# Shaping a minibinder against RimP

The target was the ribosome maturation factor RimP from Cytophaga.

Target sequence: MSKQELEIKTYVSDLLQERAELFLVDIAFSGTHSRRKILVILDKDSGILIDECGEFSRALGNLIEENNLFGDNAYVLEVSSPGMDRPLLVSRQYKRRIGNTLSFLLNDGTQFDAVLESVSEEGVVVMPAPQKVKKSNKKEAVVDVAIEPRKLRFEEIKKCNLIVSFK

Starting binder: SERERRFRELLREMEEKLKKAKSNDEMEKVYMEFHRRLVEEFGDDPDDFEDLVRRFIRMYRRMHRRRFRFRRPHR

This is the structural model for those sequences.
């Protein structure tokens, strides 16, 4: 990790201390030494406002300029919210997904869909998606599994996606 | 047709709601409402408006994935 990347992560951390409702989802670094590209992805439990992304980009950019981090070299700094089609990357993203159906891939290879019921510091409680009879071809077998809440620790989850279907 | 007219009315309503959204959460709720209403009013996988659905999805993605670029002060 370069010195510039460490400094930017420090600036992001400092700014987030002043904006406790916002949280970091990801920082992506790309480009060349003479034209670095920085993408900061943020969210908020209630959903991040468009204006909050803009304000954060200005605040971070001002810190970069005040500290002359890149000198005369060009750089691109962008701030964005996460897309609905990206996996959930950090535990705090789960809060806004309570009530939604999520696709889970566990570290042991298990894969299933479930409705998110609650979120804690250690993990989530989900309700496995019940097999409802429909006229579609999704009715392979009605699995009469006792539909009970299931606890998952975050460290058990390899990948988690929001399920939203358009064909 | 009447079916197409009803669909275009729904699409226009959802596009207007999308333009008014102020947060990623609001945009996502409009997206999910559009999907739910499509299924309820037009059935699963209706082929006759696939292009219009894709148009809405492109509009949603453009708005939801928007990146806010910092503009350096002129030196």
């Amino acid at each position: 990790m370069s010195k510039q990347e460490l400094e930017i992560k420090t600036y992001v951390s400092d700014l987030l201390q002043e904006r406790a409702e916002l949280f970091l989802v990801d920082i992506a670094f790309s480009g060349t030494h003479s034209r670095r590209k920085i993408l900061v992805i943020l969210d908020k439990d209630s959903g991040i406002l468009i204006d909050e992304c803009g304000e954060f980009s200005r605040a971070l950019g001002n810190l970069i300029e005040e500290n002359n981090l890149f000198g005369d070299n060009a750089y691109v700094l962008e701030v964005s919210s996460p897309g609905m089609d990206r996996p959930l990357l950090v535990s705090r993203q789960y809060k806004r997904r309570i009530g939604n159906t999520l696709s889970f891939l566990l570290n042991d290879g298990t894969q299933f869909d479930a409705v998110l019921e609650s979120v804690s510091e250690e993990g989530v409680v989900v309700m496995p998606a019940p097999q409802k009879v429909k006229k579609s071809n999704k009715k392979e077998a009605v699995v009469d599994v006792a539909i009970e809440p299931r606890k998952l620790r975050f460290e058990e989850i390899k990948k988690c996606n929001l399920i939203v279907s358009f064909k | 047709s009447e079916r197409e007219r009803r669909f275009r009315e729904l699409l226009r309503e959802m596009e207007e709601k999308l333009k008014k959204a102020k947060s990623n959460d609001e945009m996502e709720k409009v997206y999910m409402e559009f999907h739910r209403r499509l299924v309820e009013e037009f059935g699963d996988d209706p082929d006759d408006f696939e292009d219009l659905v894709r148009r809405f999805i492109r509009m949603y993605r453009r708005m939801h994935r928007r990146r806010f670029r910092f503009r350096r002060p002129h030196r």

Nothing here was measured: every structure and every effect on binding is a computed prediction.

## Helix 2 and the target's strand edge

The first step was Ser23His + His35Tyr, and predicted affinity for the target decreased sharply. The binder's His23 rested on target Leu49, as serine had. Tyr35 still lay against target Ser165 and Phe166, but lacked histidine's hydrogen bond to the Ser165 backbone. The binder shifted, and its Asn24 came away from target Gly47 and Ser81. The larger side chains may have fitted poorly, though neither can be blamed alone.

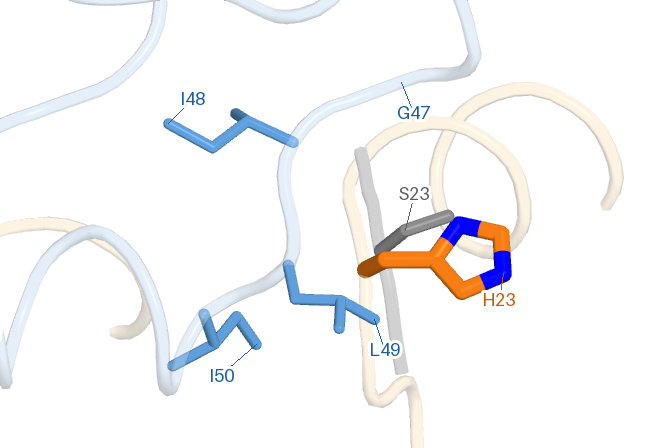
Ser23His beside target Gly47, Ile48, Leu49 and Ile50, with the old side chain gray, the new one orange and the target's residues blue. The close-ups each come from a single predicted structure, whose polar contacts are dashed; a bond that most other predictions lack is treated as absent in the text.

Asp25Pro + Arg69Leu left the design a weaker binder in the prediction. Each mutation removed a salt bridge, from binder Asp25 to target Arg96 and from binder Arg69 to target Glu78. Pro25 leaned on target Gly47 instead, while Leu69 stayed against Glu78. The pose moved, and binder Asn24 lost hydrogen bonds to target Asp43 and Ile48, perhaps because the rigid proline disturbed its neighbor.

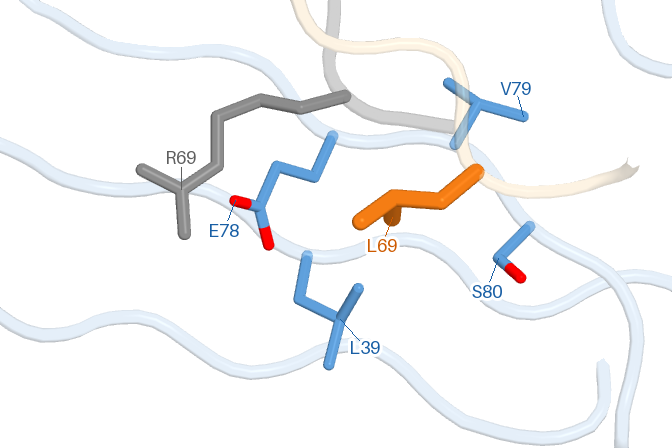
Arg69Leu near target Leu39, Glu78, Val79 and Ser80, with the old binder laid onto the new pose.

For Lys22Arg + Phe68Tyr, the computed binding verdict was strongly unfavorable. Binder Arg22 kept the backbone hydrogen bond to target Ile50. Tyr68 retained phenylalanine's contacts with target Ile50, Cys53, Gly54 and Val79, and its backbone added a hydrogen bond to Ser57. Burying a hydroxyl in this largely nonpolar patch could be costly, but the contacts don't account for so large a drop.

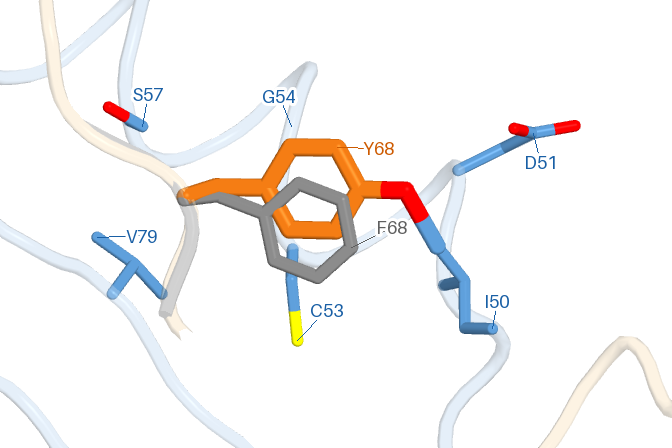
Phe68Tyr among target Ile50, Cys53, Gly54, Ser57 and Val79.

In silico, the His35Gly + Phe49Tyr variant's affinity improved over the starting design. Glycine gave up the binder's hydrogen bond to target Ser165, and both Gly35 and Tyr49 only grazed target Phe166. The pose shifted, however, bringing binder Met32 and Val39 against Phe166 and letting binder Tyr60 hydrogen-bond to the backbone of target Met84. Removing the histidine plausibly made room for this arrangement. Both mutations were carried forward in the new running best.

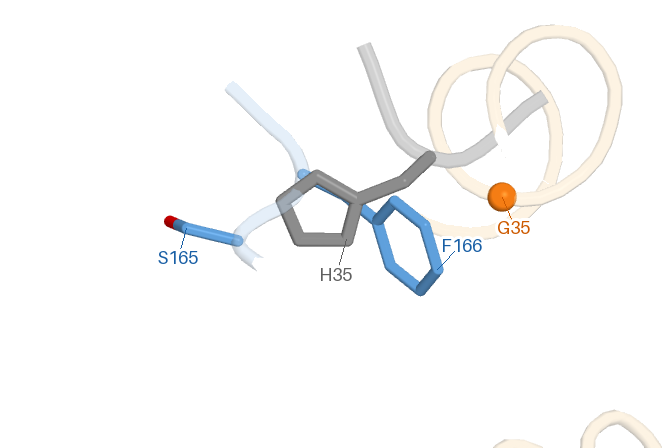
His35Gly next to target Ser165 and Phe166.

## The surfaces around target Met84 and Ile50

Modelled engagement of the target by the Ser23Phe + Glu28Tyr variant waned drastically. No reliable pose emerged, so the new side chains' contacts are unknown. Binder Ser23 had touched target Leu49, while Glu28 had lain on target Met84 and formed salt bridges with Arg96 and Arg97. An uncharged tyrosine cannot replace those bridges, which is one likely cause. Added bulk at position 23 is another.

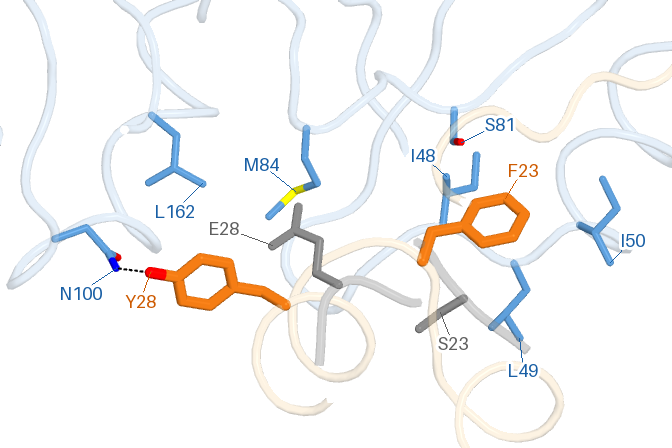
Ser23Phe + Glu28Tyr in an uncertain pose, with target Ile48, Leu49, Ile50, Ser81, Met84, Asn100 and Leu162.

The Asp25Tyr + Phe68Ser variant's predicted affinity decreased. In the running best, binder Phe68 had settled against target Leu49, Ile50, Cys53 and Ser81, whereas the small, polar serine merely brushed Cys53 and Val79. Binder Tyr25 exchanged the salt bridge to target Arg96 for glancing contact with Ser46 and Gly47. Both mutations gave up interactions and offered little in return.

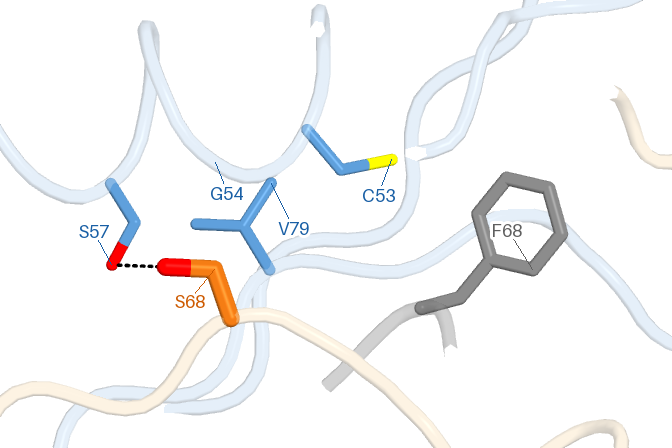
Phe68Ser near target Cys53, Gly54, Ser57 and Val79, with the old binder laid onto the new pose.

Tyr31Asp + Arg72Lys made for a weaker modelled binder. Binder Asp31 hydrogen-bonded to target Ser165 and touched Met84 and Val164, but lost the ring's contact with Phe166, as did neighboring binder Met32. Lys72 preserved the backbone pairing with target Leu77 while losing touch with Gly61. New hydrogen bonds seem to have been poor compensation for putting a charge on a greasy surface.

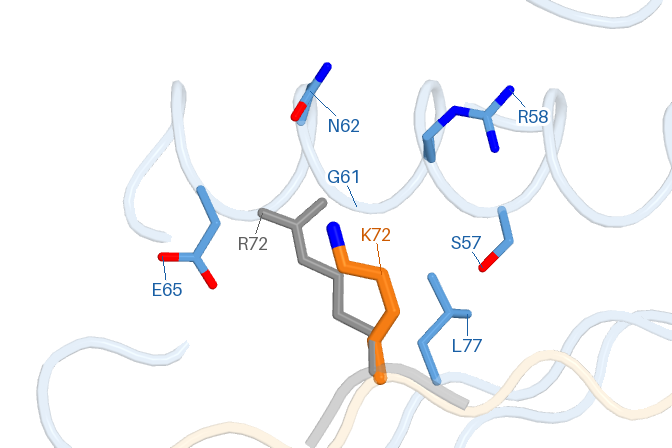
Arg72Lys with target Ser57, Arg58, Gly61, Asn62, Glu65 and Leu77.

The predicted verdict on Tyr60Lys + Arg67Leu was heavily unfavorable. Binder Tyr60 had covered target Met84 and hydrogen-bonded to its backbone, and Arg67 had lain along target Ile50. Their replacements hardly reached those partners. Binder Phe70 also lost its backbone pairing with target Val79, suggesting that these helix 3 side chains helped hold the following strand in place.

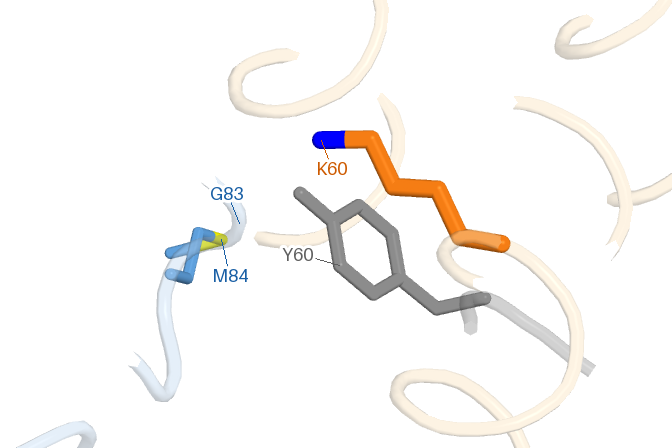
Tyr60Lys beside target Gly83 and Met84.

Computed affinity for Tyr31Phe + Arg69Leu rose above that of the running best. Without the hydroxyl, binder Phe31 touched target Val164 as well as Met84 and Phe166, a good match for a wholly nonpolar ring. Leu69 again surrendered the salt bridge to target Glu78 while staying against it, and binder Arg71 gained contact with target Val76. That bridge was evidently dispensable here, hinting that proline had been the trouble in the second step. This pair joined the running best.

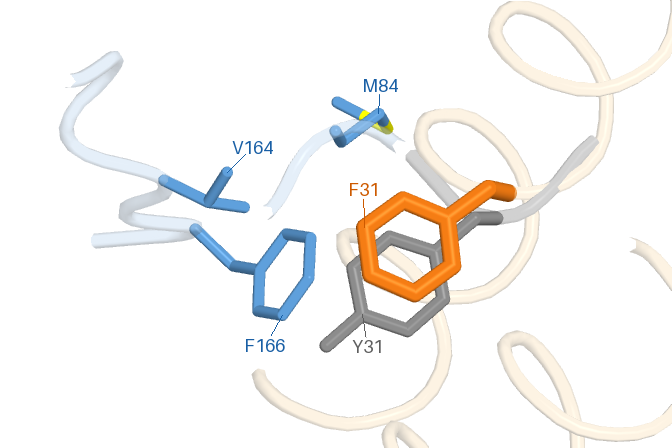
Tyr31Phe against target Met84, Val164 and Phe166.

## The binder's strand and the target's C-terminal tail

With Met27Phe + Ile57Arg, predicted engagement of the target persisted essentially unchanged. Binder position 27 made no lasting target contact with either side chain. Arg57 reached target Val164, where isoleucine had touched nothing steadily, but binder Phe31 slipped off target Met84 and Phe166, and binder Glu28 lost its bridge to target Arg96. Gains and losses may have cancelled, and the pair was not kept.

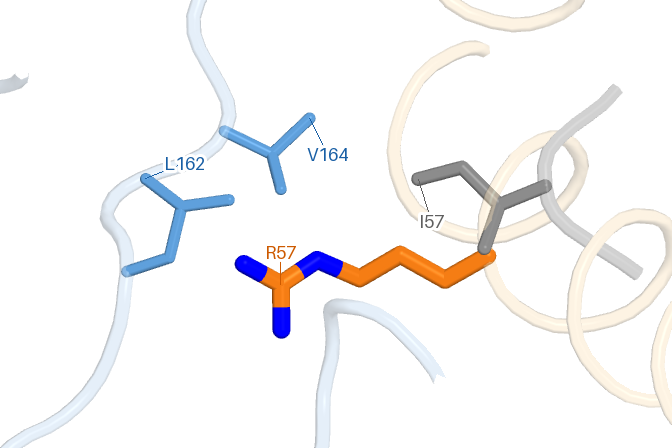
Ile57Arg near target Leu162 and Val164.

Asn24Ser + Arg72Trp decreased the modelled affinity. Binder Ser24 kept its hydrogen bonds to target Ile48 and found one to Arg96, but lost asparagine's bond to Asp43 and its fit against Gly47 and Ser81. Trp72 spread over target Arg58, Gly61, Tyr75 and Leu77, yet binder His74 stopped pairing with the Tyr75 backbone. Either the shorter reach at 24 or the disturbed strand could have outweighed the extra packing.

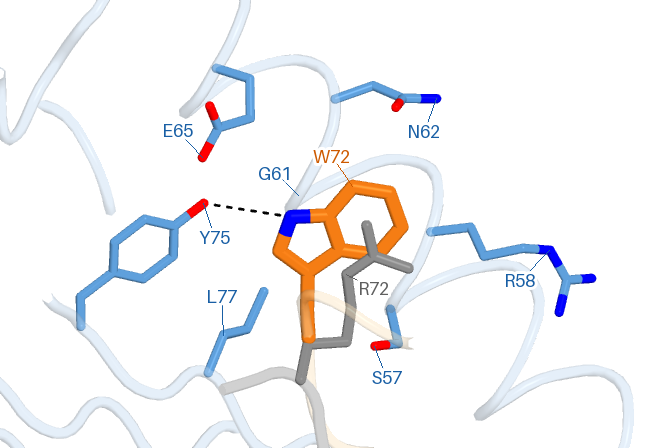
Arg72Trp among target Ser57, Arg58, Gly61, Asn62, Glu65, Tyr75 and Leu77.

Tyr60Leu + Phe68Trp left a much weaker binder, according to the prediction. Binder Leu60 still touched target Met84. Trp68, however, abandoned the pocket formed by target Ile48, Leu49, Ile50, Cys53 and Ser81, moving to Gly54 and Ser57. The pose shifted, and binder His64 lost its hydrogen bonds to target Ser81 and Pro82. The indole was probably too large for the pocket, though the smaller residue at 60 may also have mattered.

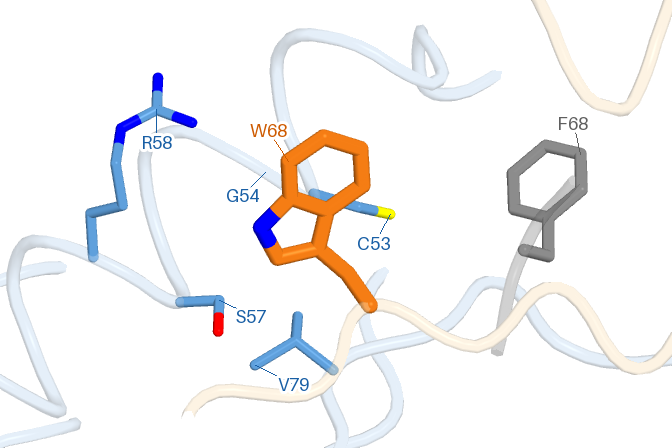
Phe68Trp near target Cys53, Gly54, Ser57, Arg58 and Val79, with the old binder laid onto the new pose.

For Arg36Gln + Arg75Lys, the computed verdict was neutral. Binder Arg36 had only skimmed target Phe166, and Gln36 skimmed Phe166 and Lys167. At the binder's tip, Arg75 had no stable partner and Lys75 scarcely met target Ala74. These peripheral positions appeared to contribute little, and the running best stood.

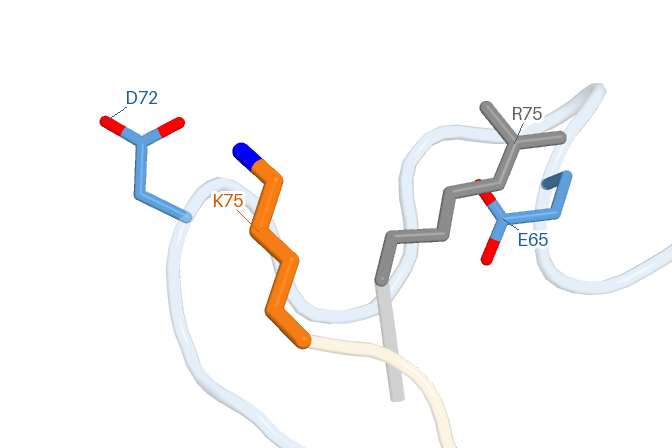
Arg75Lys with target Glu65 and Asp72.

In silico, Val39Trp + Ile57Arg improved affinity over the running best. Binder Val39 had touched only target Phe166, while the broad tryptophan ring extended to Lys167 too. This time Arg57 formed a salt bridge with target Asp85, and binder Asn24 gained a hydrogen bond to target Arg96. Added surface and complementary charge could both have helped, although Ile57Arg had brought no net gain alongside Met27Phe. Both mutations were carried forward.

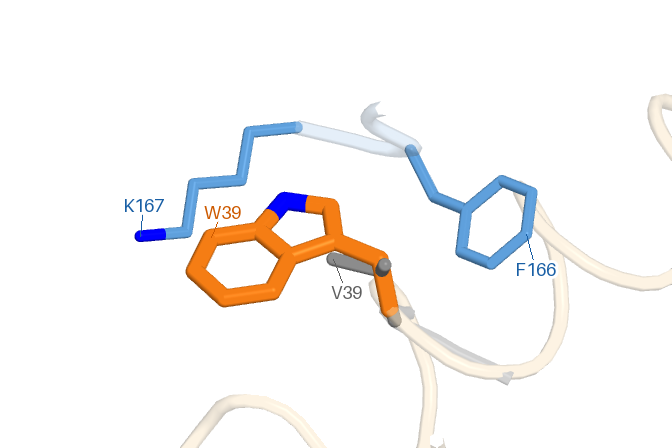
Val39Trp against target Phe166 and Lys167.

## Around target Leu77, Ile50 and Arg96

Predicted engagement by the Ala21Tyr + Arg72Met variant held steady. Binder Tyr21 made no more than alanine's faint contact with target Ile50. Met72 kept the backbone pairing with target Leu77 and also rested against that residue, while a few contacts came and went elsewhere. Position 72 apparently did not need a positive charge, but the running best was retained.

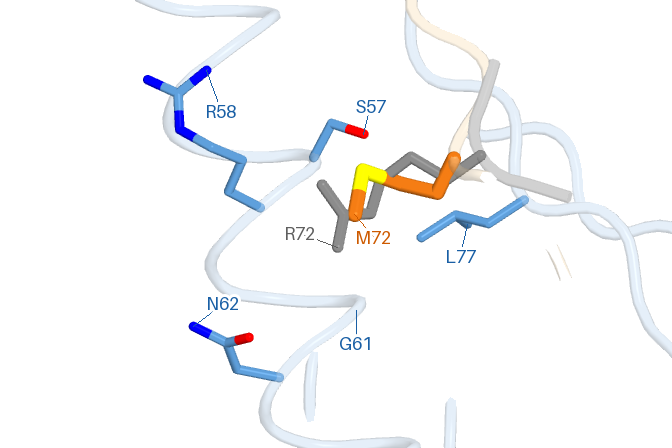
Arg72Met with target Ser57, Arg58, Gly61, Asn62 and Leu77.

The Glu28Lys + Phe68Tyr variant's computed affinity fell steeply. Binder Lys28 still lay on target Met84, but put a positive charge beside Arg96 and Arg97, where glutamate had formed salt bridges. Binder Asn24 also lost its bond to Arg96. Tyr68 stayed in the pocket and added hydrogen bonds to the backbone of target Ile48 and Ile50. Charge repulsion is the readiest explanation, though tyrosine at 68 had also featured in an earlier large loss.

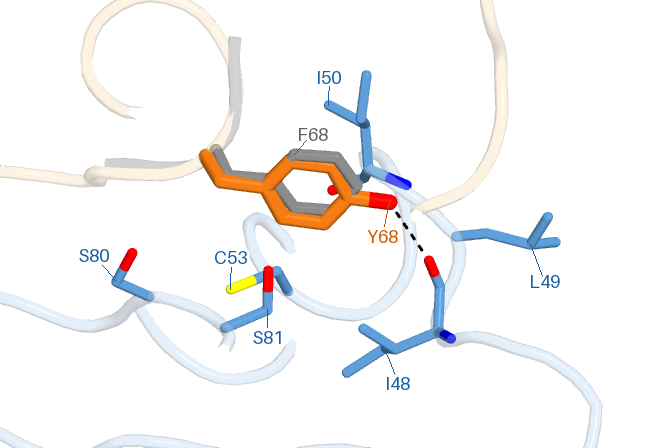
Phe68Tyr among target Ile48, Leu49, Ile50, Cys53, Ser80 and Ser81.

## The whole interface

The best design overall carried Tyr31Phe + His35Gly + Val39Trp + Phe49Tyr + Ile57Arg + Arg69Leu. It was predicted to bind far better than the starting design, with a confidently modelled interface.

Final binder: SERERRFRELLREMEEKLKKAKSNDEMEKVFMEFGRRLWEEFGDDPDDYEDLVRRFRRMYRRMHRRRFLFRRPHR

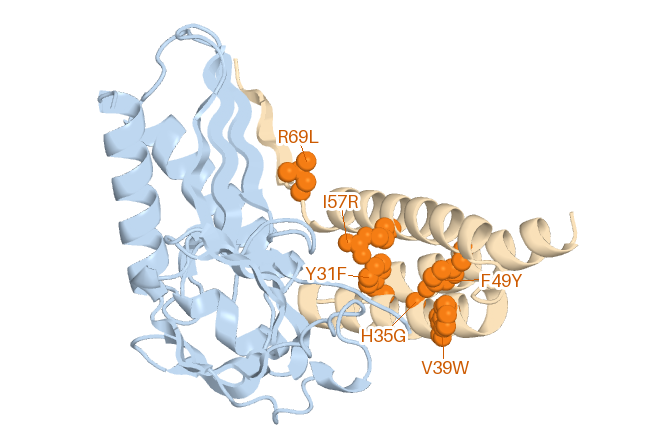
The final complex, with the target pale blue, the binder pale orange and the side chains that differ from the start as orange spheres.

Since mutations came in pairs, preferences at single positions remain inferences. The predictions favored nonpolar cover for target Met84, Val164 and Phe166, supplied by binder Phe31, Met32, Trp39, Phe56 and Tyr60, with little bulk at 35. They favored phenylalanine at binder position 68, in the pocket by target Ile50 and Cys53. Beyond it, binder residues 70, 72 and 74 paired through their backbones with target Val79, Leu77 and Tyr75.

On the polar side, the predictions favored binder Asn24 for hydrogen bonds to target Asp43, Ile48 and Arg96, and binder His64 for those to Ser81 and Pro82. They also favored complementary charges: binder Glu28 facing target Arg96 and Arg97, binder Arg57 and Arg61 facing Asp85, and binder Arg71 facing Glu78.

The changes to avoid, by these predictions, were bulky rings at binder position 23, loss of the acid at 25 or 28, a charge at 31, loss of the ring at 60, and serine, tyrosine or tryptophan at 68.